# Shaping a minibinder for a bacterial Nudix hydrolase domain

Our starting design is a 76-residue helical minibinder with a loop at its N-terminus, and it has no well-defined position on its target, a bacterial Nudix hydrolase domain-containing protein. All structures and outcomes here are computed predictions, plausible but untested by experiment.

Target sequence: MTIGRFYAGIAALIWSPKTKQYLLLRRSAQKDFAPGAWECVTGRVDQGEGFEDALRREVREELGVDVQIEHILGTTHFYRGDPAFENELVGVIYLCSLSNPSSIHIGPEHSEFRWLSAQQSLDLLSAPDPSTRWARRVIERAEAIRLMLPANLVKFQSRTGFELG

Starting design: SQEDLMGLFGSPRSMKRSIIRMAKKIARQAEKDGDYKFAKRMWKMAKEIAEKELNYEQLLALERRVDRIYDDYMLR

Modelled complex:
């Protein structure tokens, strides 16, 4: 009997409530995969780690900042390559806020970053490759959800988080 | 083509960093438990991994090995 295995992942789409812009990052030219592509912060959850701890760790490593976790945008499932146990991932996508957009300090994984409106983000994310289309869906979902969320729910979720232990 | 999705939720560099973090986590727990010989071996493993250039297959094999060590030590 084979026990099912999955990698667990997180994605952080970071936005500035002040300017109503989303943060997109451009992959470095030295990257093995999709050099020059635009993305949000993504990463894997370590063994013994929860989703929110993994998210904060990844954002600190890649951007040098702490963010507020605002909402769960959705979940994802895909194979990182061919369909095989070794490639299967499930993940959670979060909307996060950063009050000081100028505090970003990108690491070597990315060559640049931009703060973009929803429309500017969608224009930038127009390439047909699967990872760009995925990022595009994340922006579309974030914009729709963000406009529908009651302020008191956002405040409650930001204070309490989503981790129930 | 299939590598188009390799960067989502874990590039080879990100995998390498994750493996190093796990080895260090085990090392720190071993120090807490007073198992200093085991802790020293795990710190050495973390350092050696950091210094190597590893392809995807090597990273998968190493990840499985560190996961087994974690299971044996941290979950017992």
């Amino acid at each position: 009997m084979t026990i099912g295995r999955f990698y667990a992942g997180i994605a952080a789409l970071i936005w500035s409530p002040k300017t109503k812009q989303y943060l997109l990052l451009r992959r470095s030219a030295q990257k093995d995969f999709a050099p020059g592509a635009w993305e949000c912060v993504t990463g894997r959850v370590d063994q013994g780690e929860g989703f929110e701890d993994a998210l904060r760790r990844e954002v600190r490593e890649e951007l040098g900042v702490d963010v507020q976790i605002e909402h769960i945008l959705g979940t994802t499932h895909f194979y990182r390559g061919d369909p095989a146990f070794e490639n299967e991932l499930v993940g959670v996508i979060y909307l996060c806020s950063l009050s000081n957009p100028s505090s970003i300090h990108i690491g070597p994984e990315h060559s640049e970053f931009r703060w973009l409106s929803a429309q500017q983000s969608l224009d930038l994310l127009s390439a047909p490759d699967p990872s760009t289309r995925w990022a595009r869906r994340v922006i579309e979902r974030a914009e729709a959800i963000r406009l529908m969320l009651p302020a008191n729910l956002v405040k409650f979720q930001s204070r309490t988080g989503f981790e129930l232990g | 083509s299939q590598e188009d999705l390799m960067g989502l939720f874990g590039s080879p560099r990100s995998m390498k960093r994750s493996i190093i973090r796990m080895a260090k986590k085990i090392a720190r727990q071993a120090e807490k438990d007073g198992d200093y010989k085991f802790a020293k071996r795990m710190w050495k493993m973390a350092k050696e991994i950091a210094e190597k250039e590893l392809n995807y297959e090597q990273l998968l094999a190493l990840e499985r090995r560190v996961d087994r060590i974690y299971d044996d030590y941290m979950l017992r």

## Trial 1: F9N

F9 lies in the binder's loop, with no contacts we can trust. Would you expect F9N to loosen the binder's hold?

Prediction: No, the modelled hold is about the same. The asparagine rests against target R80, but the starting design remains the running best.

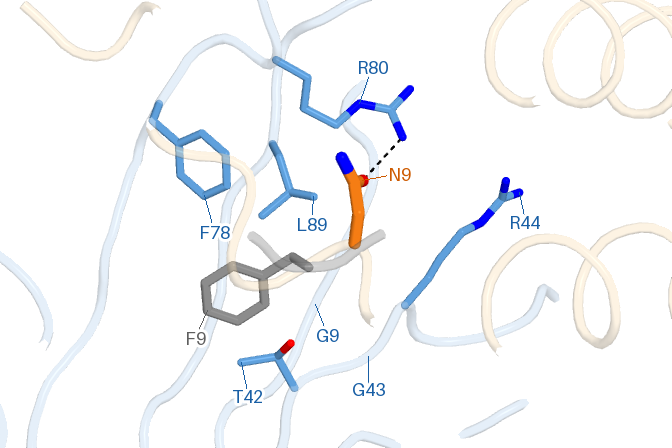
F9N, with the old side chain in gray, the new one in orange and target residues, including R44, F78 and R80, in blue. The close-ups each come from a single predicted structure, whose polar contacts are dashed; the description keeps to bonds found in a majority of the models.

## Trial 2: E3W

Binder E3, in the same loop, also has no reliable partners. Is binding lost with E3W?

Prediction: No, computed binding hardly changes. A large aromatic group in place of the acid leaves the binder's position uncertain, and we do not keep it.

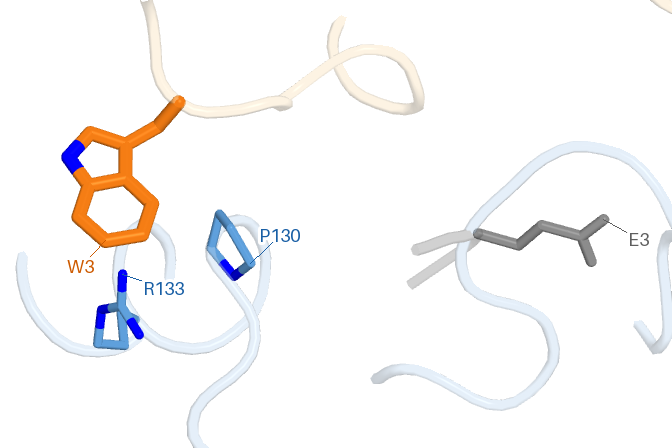
E3W near target P130 and R133, with the old binder laid onto the new pose.

## Trial 3: F9V

Return to binder F9, whose partners are undefined. Does F9V, a smaller, branched hydrophobe, favour or disfavour binding?

Prediction: It does neither in the model. Valine touches target F78 and R80 without evident benefit, so the running best stands.

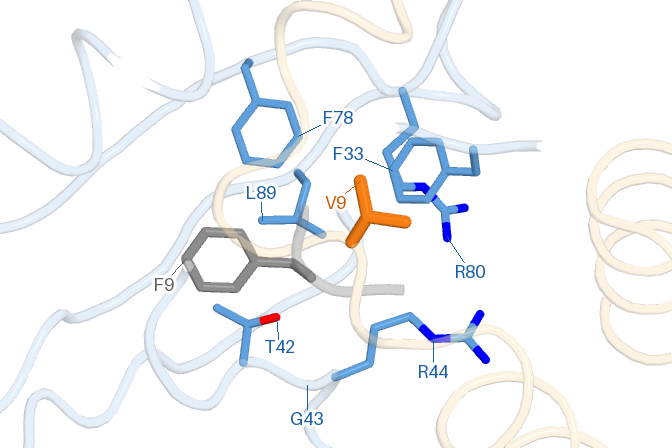
F9V among target residues including F78, R80 and L89.

## Trial 4: E3F and K25Q

Neither binder E3 in the loop nor K25 in helix 1 has dependable contacts. Would you expect E3F with K25Q, removing both charges, to loosen the hold?

Prediction: Yes, the modelled hold loosens, and we drop the pair. The binder still has no clear placement, so contacts cannot explain the decline or assign it to either substitution.

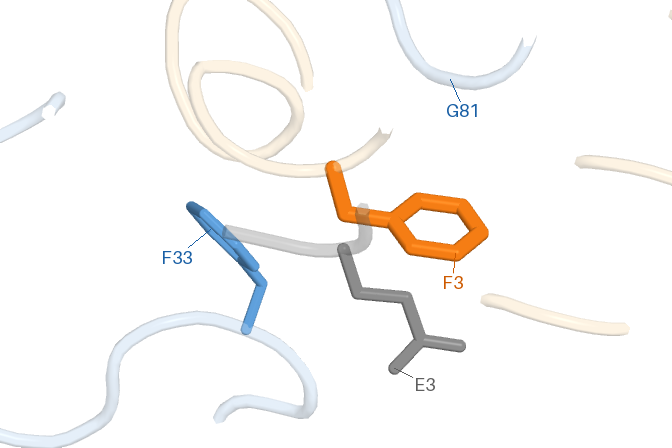
E3F near target F33 and G81.

## Trial 5: L60I

Binder L60 sits in helix 3, with no established partner. Is binding lost with L60I?

Prediction: No, it is expected to stay much the same. Isoleucine, similar in size and chemistry, makes no consistent contact with the target. We stay with the starting design.

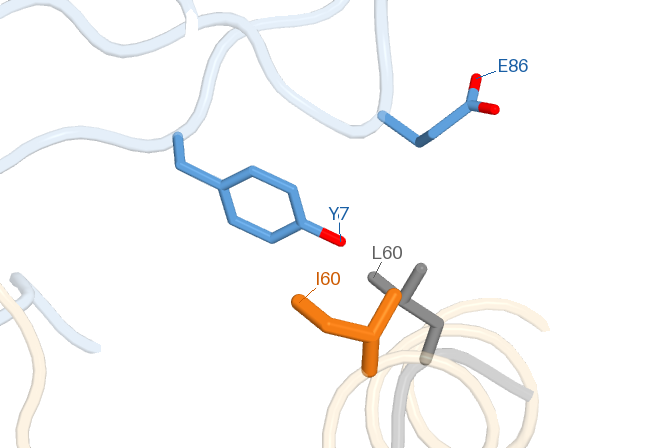
L60I with target Y7 and E86.

## Trial 6: S14K

Binder S14 is a small polar residue in helix 1, likewise without reliable contacts. Does S14K favour or disfavour binding?

Prediction: It favours modelled binding and gives a new running best. The lysine forms a salt bridge with target E58, hydrogen-bonds to the backbone of T42, and lies against E62 and E109. A long, positive side chain suits this acidic patch and probably helps fix the binder in place.

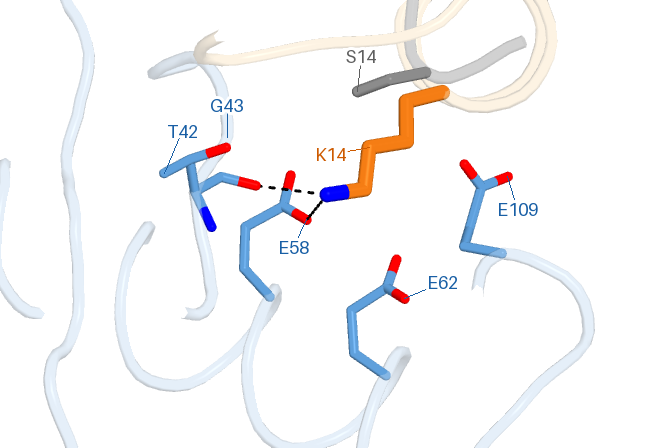
S14K with target T42, E58, E62 and E109.

## Trial 7: S11R

In the running best, loop residue S11 hydrogen-bonds to target K31 and E109. Would you expect S11R to loosen the hold?

Prediction: Yes, the computed hold loosens greatly. The binder no longer has a dependable position. Arginine may be too bulky for a site that fits serine, and target K31 may repel it. We keep S11.

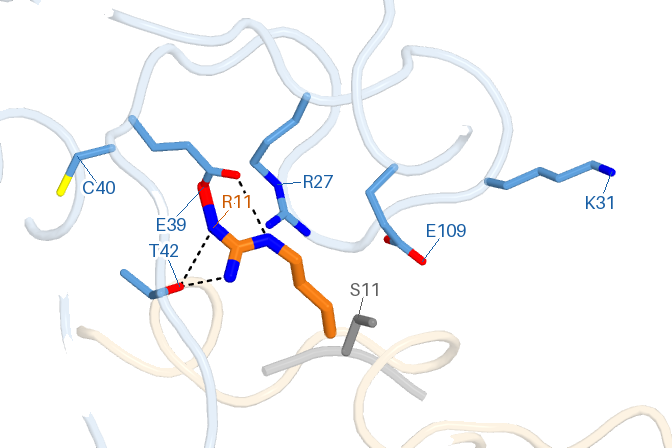
S11R among target residues including R27, K31 and E109.

## Trial 8: M6F and P12T

The binder's loop residue M6 rests on target F33 and R80, while its P12, in helix 1, meets target D32. Is binding lost with M6F and P12T together?

Prediction: Yes, modelled binding declines, and neither is kept. The phenylalanine occupies a different patch, including target Y7, R44, F78 and L89, while the threonine only grazes D32. Binder F9 loses its backbone hydrogen bond to target T42. The loop seems to rearrange unfavourably, though either substitution could be responsible.

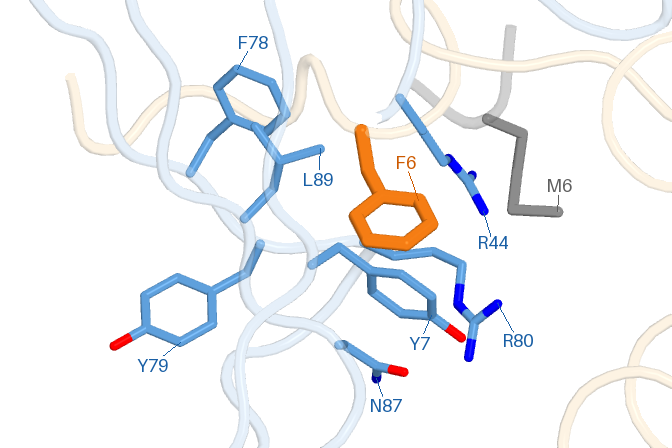
M6F near target Y7, R44, F78 and L89, with the old binder laid onto the new pose.

## Trial 9: M6R and G10W

Binder M6 still meets target F33 and R80, and G10 in the same loop only brushes target R27 and T42. Does M6R with G10W favour or disfavour binding?

Prediction: The pair favours computed binding, and both enter the running best. Arginine retains methionine's partners, while tryptophan lies against target Y7, R44, F78, R80 and L89. Among other shifts, binder E3 gains a salt bridge with target R133. Covering a largely hydrophobic patch plausibly helps, but this trial cannot separate the substitutions.

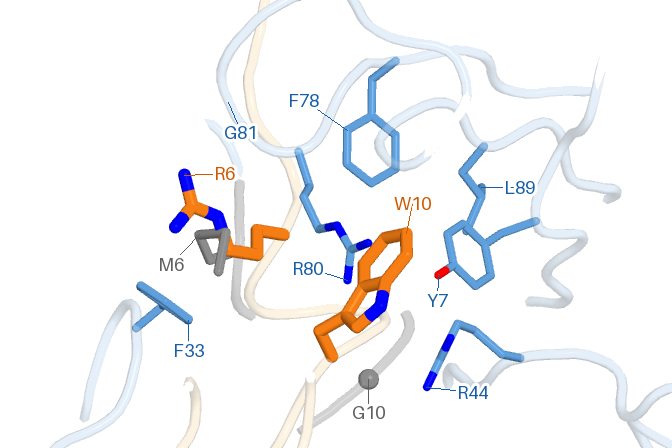
M6R and G10W with target Y7, F33, R44, F78, R80 and L89.

## Trial 10: E3W

Binder E3 now touches target P130 and forms salt bridges with R133 and R137. Would you expect E3W to loosen the hold in this setting?

Prediction: Yes, the modelled hold weakens sharply, so E3 stays. With tryptophan, the binder's placement becomes uncertain. The same substitution is neutral in trial 2, presumably because the glutamate there has no settled salt bridges to lose.

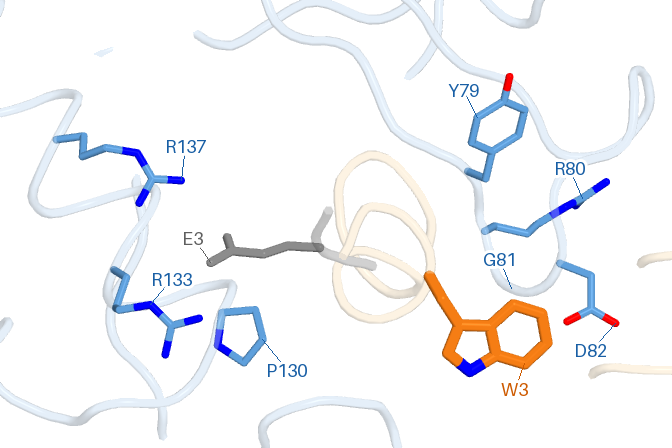
E3W near target P130, R133 and R137, with the variant laid onto the earlier design's pose.

## Trial 11: D67L

Binder D67, in helix 3, scarcely reaches target Y7. Is binding lost with D67L?

Prediction: No, computed binding improves, and this becomes the running best. Leucine settles against target Q47, although binder M22 loses contact with target D46 and Q47, and binder E63 loses its salt bridge to target R80. A nonpolar side chain may be easier to shield from water here than an unpaired acid.

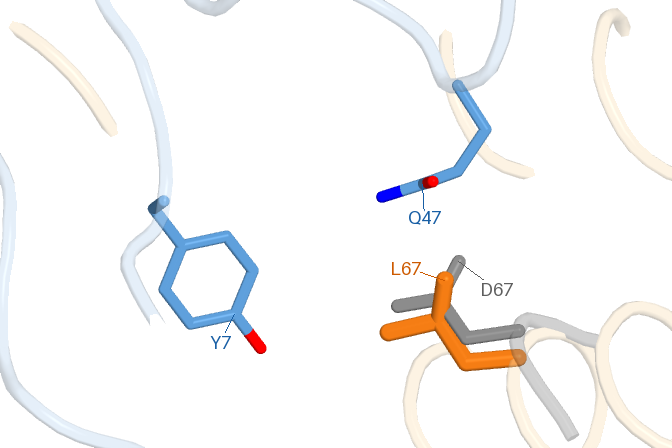
D67L with target Y7 and Q47.

## Trial 12: W10S

The binder's loop residue W10 covers target Y7, R44, F78, R80 and L89. Does W10S favour or disfavour binding?

Prediction: It disfavours binding in the model, so we keep W10. Of those partners, serine retains only R44, and binder E3 loses its salt bridge to target R137. This suggests that the broad ring matters in itself, filling the patch and steadying the loop.

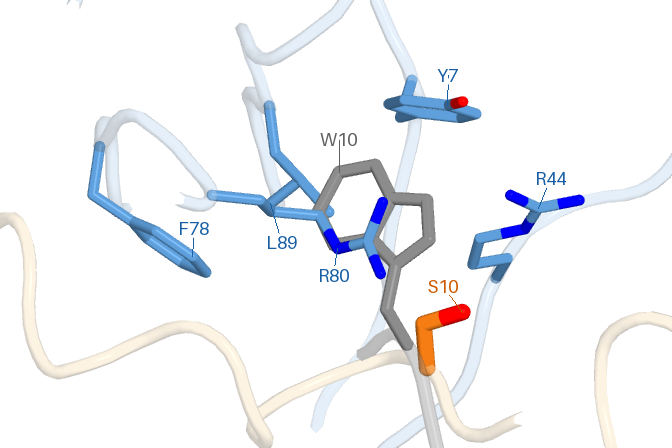
W10S with target Y7, R44, F78, R80 and L89.

## Trial 13: E3H and E63L

Binder E3 meets target P130, R133 and R137. In helix 3, binder E63 hydrogen-bonds to target Y7 and forms a salt bridge with R44. Would you expect E3H with E63L to loosen the hold?

Prediction: Yes, the expected hold is far weaker, and both are discarded. The binder loses its defined position, probably because acids that pair with target arginines are gone. That agrees with trial 10, but each substitution's share is unknown.

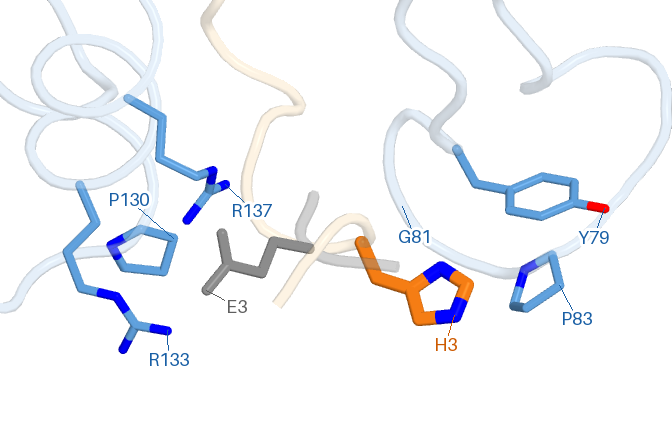
E3H near target P130, R133 and R137.

## Trial 14: L60D

Binder L60, in helix 3, now leans on target R80. Is binding lost with L60D?

Prediction: No, modelled binding strengthens, giving a new running best. Aspartate forms a salt bridge with target R80, and binder R64 gains one with target E86, although binder E63 loses its hydrogen bond to target Y7. Charge pairing likely explains the gain, and it is something the isoleucine of trial 5 cannot offer.

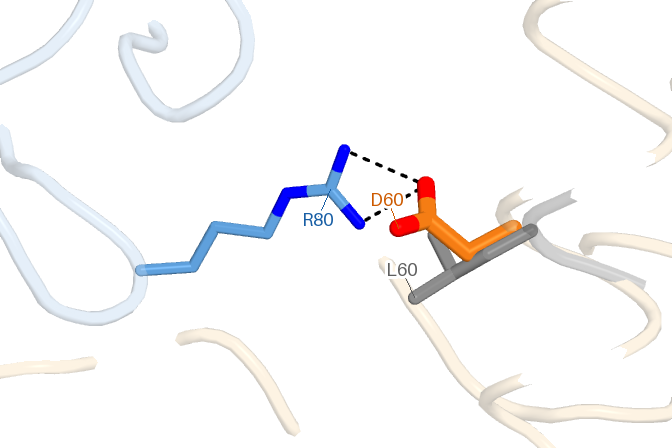
L60D beside target R80.

## Trial 15: F9L

The binder's loop residue F9 now nestles among target G9, T42, G43, R44, F78 and L89, with a backbone hydrogen bond to R44. Does F9L favour or disfavour binding?

Prediction: It strongly disfavours computed binding, and F9 stays. Leucine keeps the hydrogen bond and every partner except target G9, so the contacts explain the size of the loss poorly. Perhaps a flat ring fills the pocket's depth better than a branched chain.

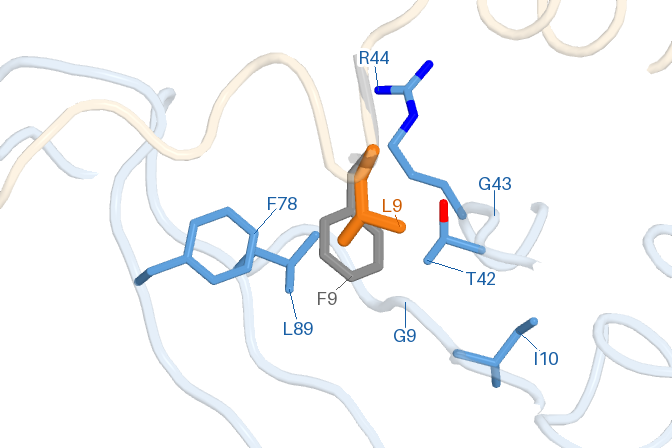
F9L with target G9, T42, G43, R44, F78 and L89.

## Trial 16: F9Q

Binder F9 occupies that same pocket, between target G9, F78 and their neighbours. Would you expect the polar substitution F9Q to loosen the hold?

Prediction: Yes, the modelled hold loosens severely, and we again keep F9. Glutamine only skims target T42 and F78, probably leaving the pocket unfilled. F9N and F9V may be harmless in trials 1 and 3 because the starting loop is not securely seated.

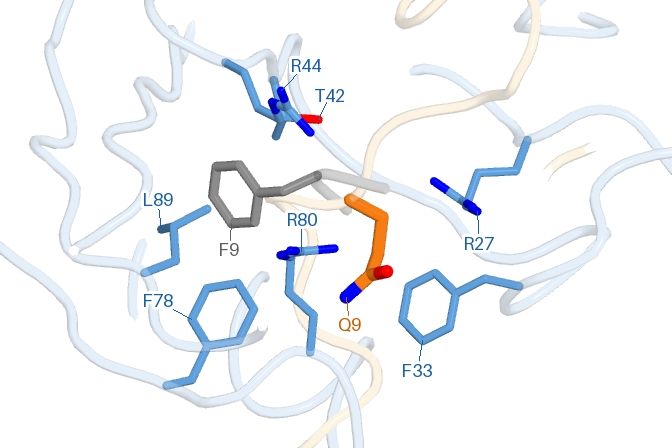
F9Q among target residues including T42, R44, F78 and L89.

## Trial 17: Y56W

Binder Y56, in helix 3, touches target F33 and hydrogen-bonds to R80. Is binding lost with Y56W?

Prediction: No, computed binding is roughly preserved. Tryptophan lies against target R80 without tyrosine's hydrogen bond or F33 contact, and binder S11 loses its hydrogen bond to target K31. The larger ring may compensate. The running best keeps Y56.

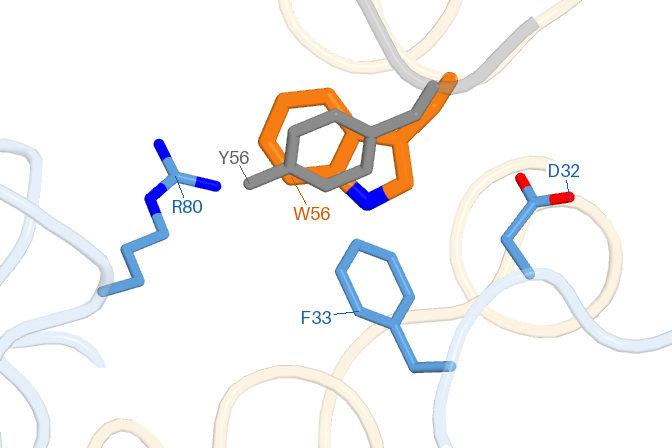
Y56W with target D32, F33 and R80.

## What does this target want from a binder?

The best design overall comes from trial 14 and carries M6R, G10W, S14K, L60D and D67L. It is predicted to bind far better than the start, with a confidently modelled interface.

Final design: SQEDLRGLFWSPRKMKRSIIRMAKKIARQAEKDGDYKFAKRMWKMAKEIAEKELNYEQLDALERRVLRIYDDYMLR

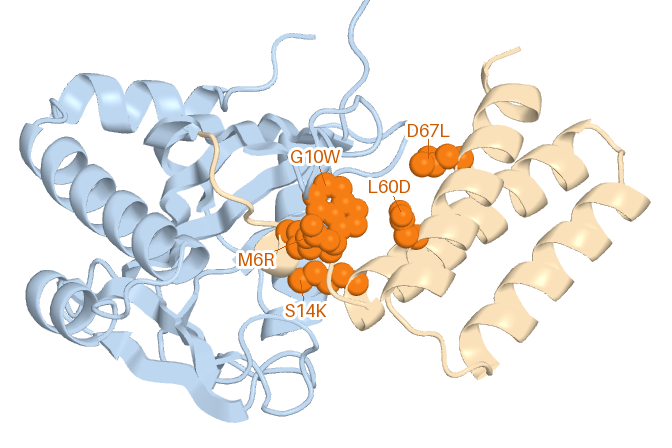
The final complex, with the target in pale blue, the binder in pale orange and side chains that differ from the start as orange spheres.

The predictions favour an aromatic centre in the binder's loop: F9 reaching toward target G9, and W10 covering target Y7, F78 and L89. Binder L5 and L8 add hydrophobic contact with target W134, while backbone hydrogen bonds tie the loop to target R27, T42 and R44.

Around that centre, they favour complementary charges. Acids at binder positions 3, 60 and 63 meet target R133 and R137, R80, and R44, respectively. Binder K14 pairs with target E58, and its helix neighbours R13, R17 and R21 engage nearby target acids. At binder position 67 leucine is preferred to aspartate, while position 56 accepts tyrosine or tryptophan.

Once the binder is seated, the predictions argue against shrinking its aromatic residues at 9 and 10, removing the acid at 3, or replacing the small S11 with arginine. Tolerance of a substitution in a design with no settled position says little about its cost in a formed interface.